# Designing a helical minibinder for a BglG antiterminator

The chemical problem at this site is to cover a largely nonpolar surface that is interrupted by histidines and charged side chains. Burying hydrocarbon releases water favorably, but burying a polar group without a partner carries a cost. The target is a streptococcal transcriptional antiterminator of the BglG family, possibly a single domain of it.

Target sequence: MKIDKVYNNNVVLAKGDQGEEIIVMGRGLGFQKKSGDEIEPALVEKTFVMQDSTATNELTRVYIDLSPLETEVVLDIIKHGQEVLKMTFDTAFYIALADHLHYTLQRTRENLVIQNPLSWEIRK

Starting binder, 90 residues: MSLKEQFFKEMNKEIEKEKSERLKRRFRKFLKDQDKLLEEFFKKLGLSKKEVEKALDQLFHKLQPSMEKLLEQFFKEEGPIEAAEEAAAQ

All structures and outcomes here come from computation, and none is measured by experiment. Each mutant is compared with the parent sequence, meaning the best design so far.

## Helix 2 and its surroundings

The first mutant changes F to H at position 41, L to Q at 47 and E to V at 51. Binder F41 lies among target L69, E70, V73, L101 and L105, loop residue L47 grazes target T108, and E51 in helix 3 contacts target L112 and forms a salt bridge with R123. If the binder undergoes these changes, its complex is predicted to form far less readily, and the parent stays. No reliable binding arrangement emerges. A polar histidine among leucines is a plausible cause, but the changes are not separated.

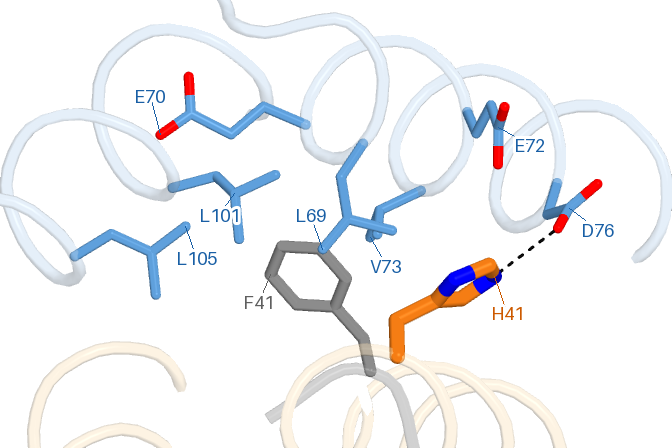
F to H at binder position 41 near target L69, V73, L101 and L105, with the old side chain gray, the new one orange and target residues blue. The close-ups each come from a single predicted structure, whose polar contacts are dashed; a bond that most other predictions lack is treated as absent in the text.

Next comes L to R at position 37, where the leucine rests against target D76 and I77. This seems to help predicted binding, and the mutant becomes the parent. Arginine keeps the I77 contact and reaches target H80, donating a hydrogen bond, while binder F30 loses touch with I77. Its hydrocarbon stem and polar tip may suit this border between nonpolar and polar surface.

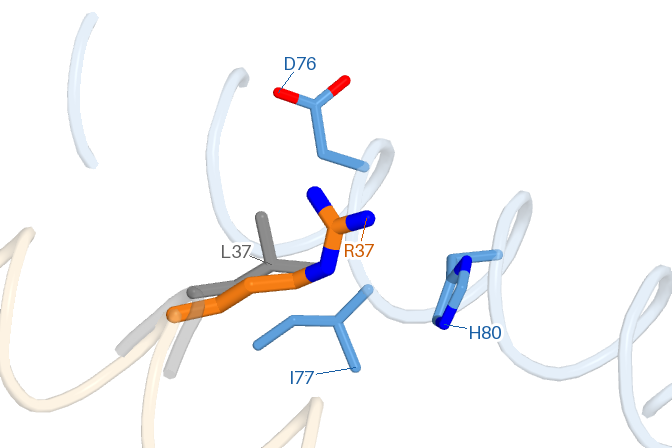
L to R at position 37, with target D76, I77 and H80.

Another mutant changes F to S at position 30, L to A at 63 and Q to Y at 73. F30 covers target G81, L85 and F89, while in helix 3, L63 meets target L97 and H100, and Q73 meets M87. Under these changes, predicted binding is far worse, with no dependable placement of the binder, so they are dropped. Shrinking two nonpolar side chains probably leaves gaps, although the tyrosine could also contribute.

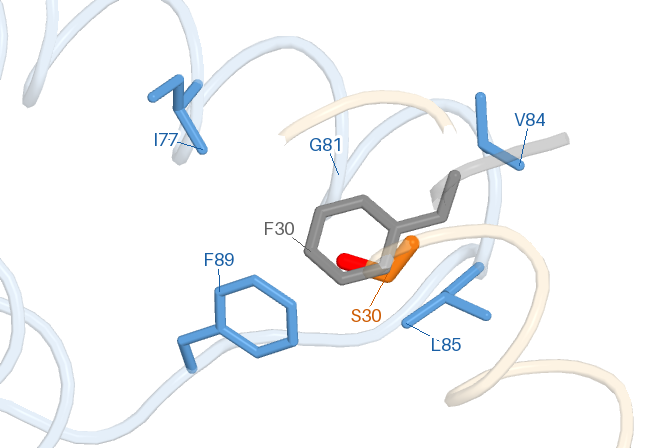
F to S at position 30, with target I77, G81, L85 and F89.

At the end of helix 2, the change is L to M at position 45, whose leucine touches target L105. The complex is expected to form about as readily, and leucine stays. Methionine reaches target L69 as well as L105, while binder R26 comes near the like charge of target K86. Either nonpolar side chain appears adequate here.

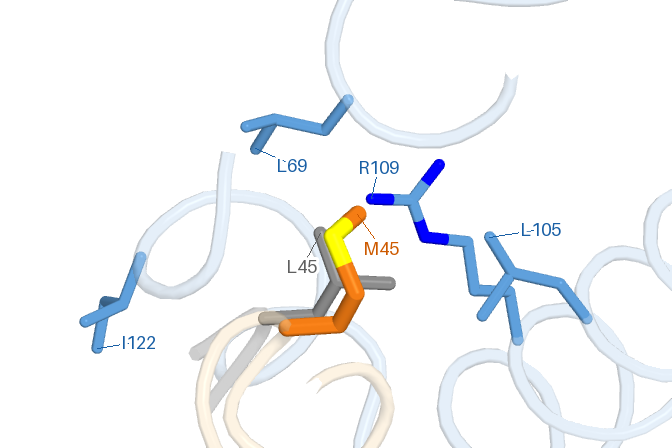
L to M at position 45, with target L69, L105 and R109.

## Helix 3 and the preceding loop

Now take L to I at position 59, which sits against target H100 and L101. This seems to hurt predicted binding and is not kept. Isoleucine touches the same residues, so the contacts do not explain the loss. It branches closer to the backbone than leucine, which may fit the helix or this surface less well.

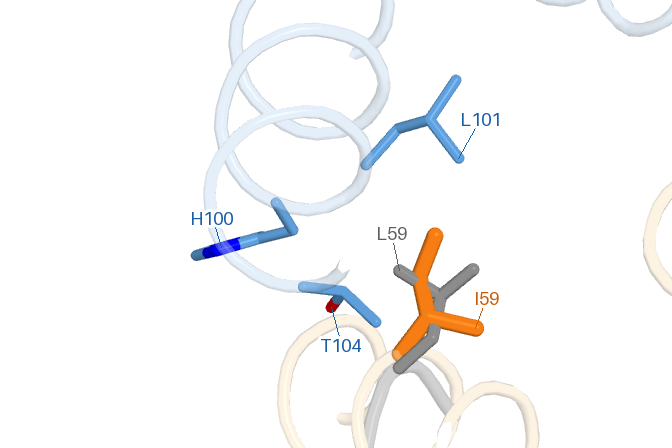
L to I at position 59, with target H100, L101 and T104.

In the loop, L to F at position 47 replaces a side chain that now leans on target T108. Modelled binding is essentially unaffected, and the parent stays. The ring spreads across target L105, T108, R109 and L112, so a broader contact need not bring a better prediction.

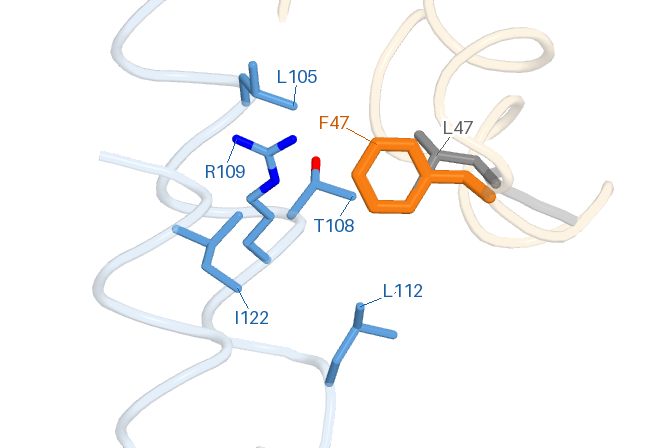
L to F at position 47, with target L105, T108, R109 and L112.

## Around target I77, L85 and K86

The next mutant changes F to L at position 30, L to V at 38 and F to V at 74. F30 lies over target G81, L85 and F89, L38 touches I77, and F74 in helix 3 touches L85 and M87. With these changes, the complex is predicted to form far less readily, and they are discarded. The binder has no trustworthy position on the target. Every replacement is nonpolar but smaller, suggesting that volume matters somewhere in this group.

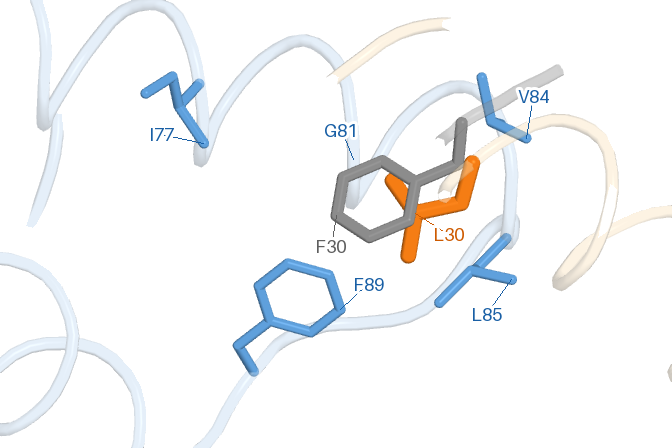
F to L at position 30, with target I77, G81, L85 and F89.

Consider R to E at position 26, Q to M at 34 and E to Q at 78. R26 hydrogen-bonds to the backbone of target V84 and L85 and lies against L85 and K86. Q34 contacts target I77, and E78 in helix 3 only brushes L85 and K86. Together the changes seem to help predicted binding, and all three join R37 in the parent.

E26 forms a salt bridge with target K86, M34 keeps the I77 contact, and Q78 hydrogen-bonds to the K86 backbone. Binder F30 also regains I77, and Q73 gains a hydrogen bond to the backbone of target T88. An opposite charge beside the lysine and a nonpolar neighbor for the isoleucine both make chemical sense, but no single change can take the credit.

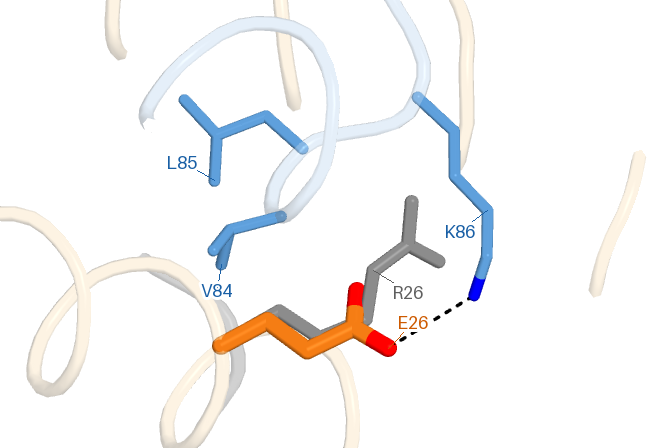
R to E at position 26, with target V84, L85 and K86.

## From target H80 toward L69

The change D to E at position 33 lengthens an acid that contacts and hydrogen-bonds to target H80. Computed binding is about the same, and aspartate stays. Glutamate still touches H80 but lacks the hydrogen bond, suggesting that this bond is dispensable.

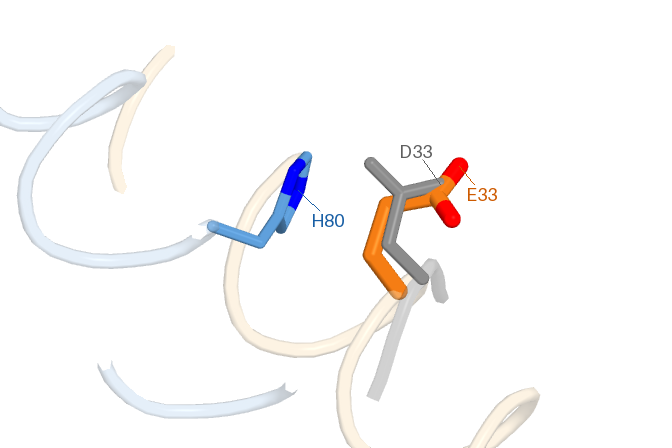
D to E at position 33, with target H80.

Another mutant changes R to Y at position 37, F to I at 41 and K to H at 54. In the current parent, R37 forms a salt bridge with target D76 and lies along I77 and H80. F41 contacts target L69, E70, V73 and L101, and K54 in helix 3 skims N111. The complex is predicted to form far less readily, so the parent stays.

The binder shifts on the target. Y37 now meets L97 and H100 and hydrogen-bonds to the A96 backbone, I41 meets F93, and H54 has no consistent partner. Losing the ring at 41 may help unseat the helix, though that change is not isolated.

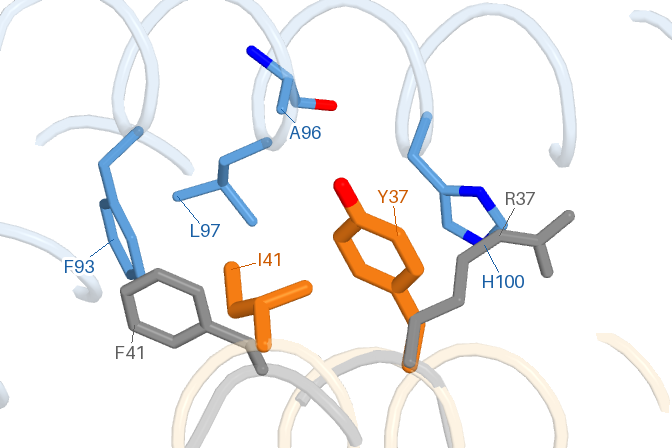
R to Y at 37 and F to I at 41, with the old binder laid onto the new pose and target F93, A96, L97 and H100.

On its own, R to I at position 37 replaces the arginine that spans target D76, I77 and H80. This seems not to matter for predicted binding, and arginine stays. Isoleucine touches only I77, so the polar contacts appear unnecessary in this parent. They therefore may not fully explain arginine's earlier advantage over leucine.

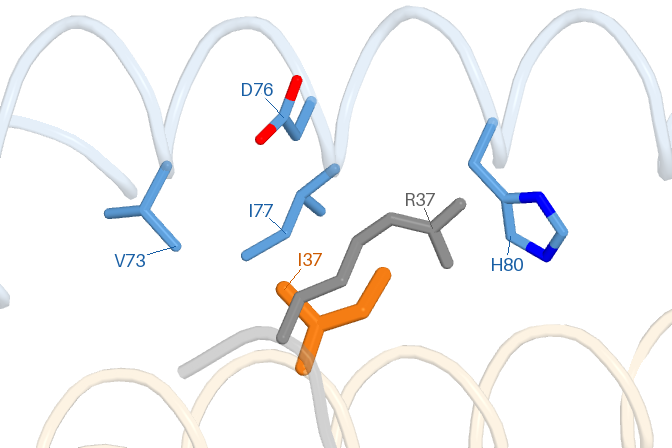
R to I at position 37, with target D76, I77 and H80.

Farther along helix 2 is K to M at position 44, where lysine scarcely reaches target L69. Predicted binding is little affected, and the change is not kept. Methionine settles against L69, but this contact is probably too peripheral to add much.

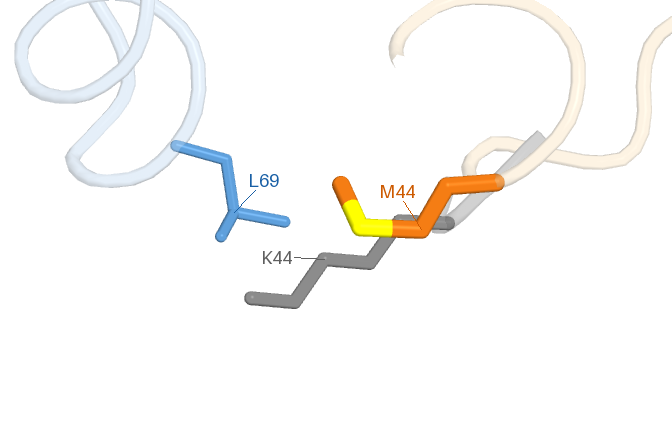
K to M at position 44, with target L69.

## Helix 3 along target H100 to L112

The change E to Q at position 51 removes the charge from a residue touching target L112. The complex is expected to form about as readily, and glutamate stays. Glutamine keeps that contact, so the charge seems unimportant here.

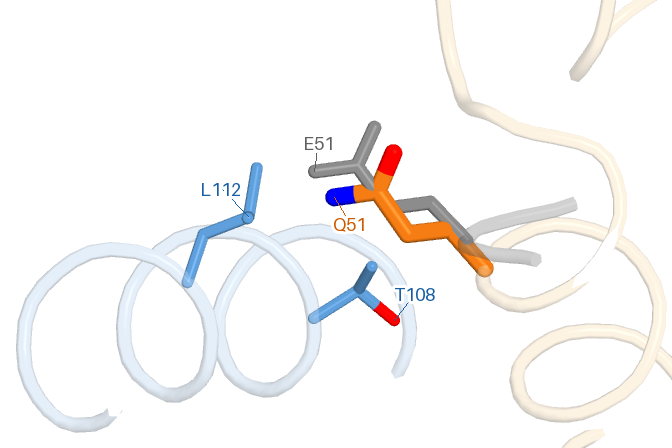
E to Q at position 51, with target T108 and L112.

Next is K to S at position 54, whose lysine just reaches target N111. This seems not to matter for modelled binding, and lysine stays. Serine makes no lasting contact with the target, but there was probably little to lose.

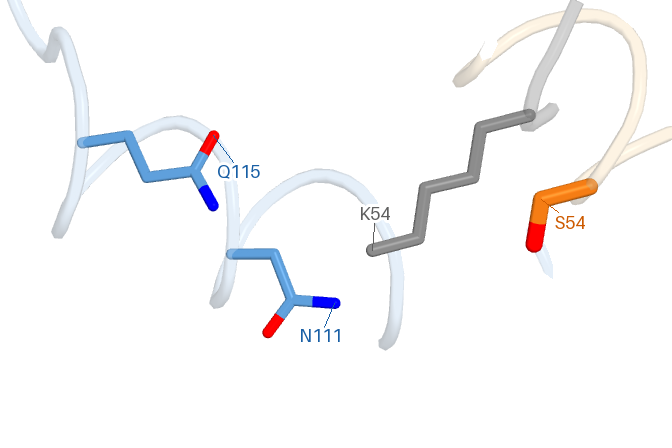
K to S at position 54, with target N111 and Q115.

The change K to E at position 62 reverses a charge lying against target H100. Predicted binding is roughly unchanged, so the parent stays. Glutamate keeps the contact and adds a hydrogen bond to H100, which may merely replace bonds to water.

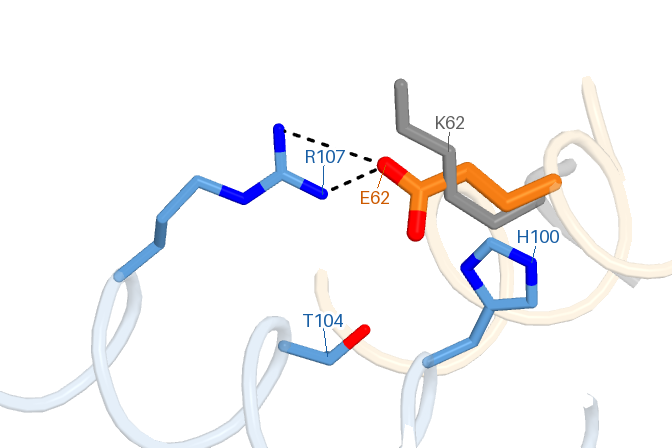
K to E at position 62, with target H100, T104 and R107.

Nearby, Q to K at position 58 replaces a residue in glancing contact with target T104 and R107. The complex is computed to form about as readily, and glutamine stays. Lysine finds no stable partner and presumably faces solvent.

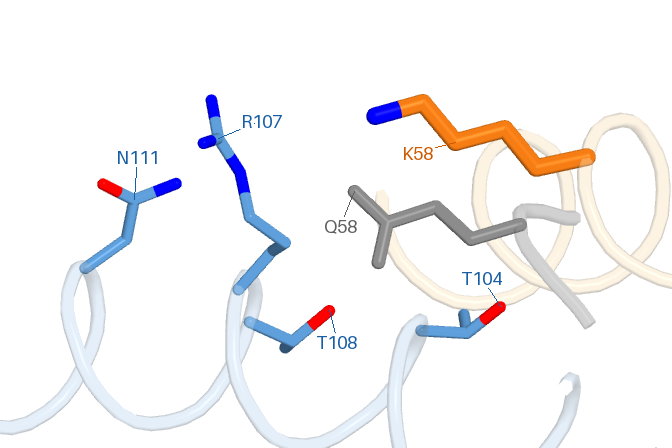
Q to K at position 58, with target T104, R107 and N111.

## The whole interface

The best design carries E26, M34, R37 and Q78. Its predicted binding is far better than that of the starting binder, and its interface is modelled with confidence.

Final sequence: MSLKEQFFKEMNKEIEKEKSERLKREFRKFLKDMDKRLEEFFKKLGLSKKEVEKALDQLFHKLQPSMEKLLEQFFKEQGPIEAAEEAAAQ

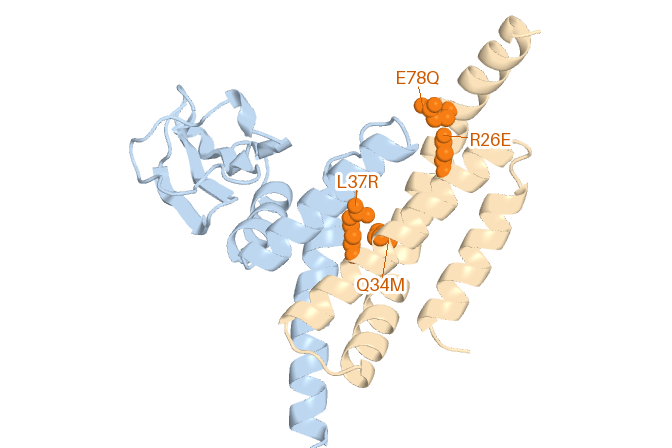
The final complex, with the target pale blue, the binder pale orange and side chains that differ from the start as orange spheres.

## What this target wants

The predictions favor a full nonpolar core. Binder F30 and F74 cover the region around target L85, F41 sits among L69, V73 and L101, and L59 and L63 flank H100. Binder L38, F42, M67 and L70 extend this surface. Leucine is preferred to isoleucine at 59, while the evidence for large side chains at 30, 38, 41, 63 and 74 comes only from combined changes.

At the border, the predictions favor arginine over leucine at 37, although isoleucine does about as well as arginine in the later parent. They also favor, as a set, an acid at 26 facing target K86, methionine at 34 against I77, and an amide at 78 near the K86 backbone.

Binder positions 33, 44, 45, 47, 51, 54, 58 and 62 tolerate the single changes tried, and added contacts there bring no clear predicted gain. The main things to avoid are shrinking several core side chains together and, more tentatively, placing a polar group at 41.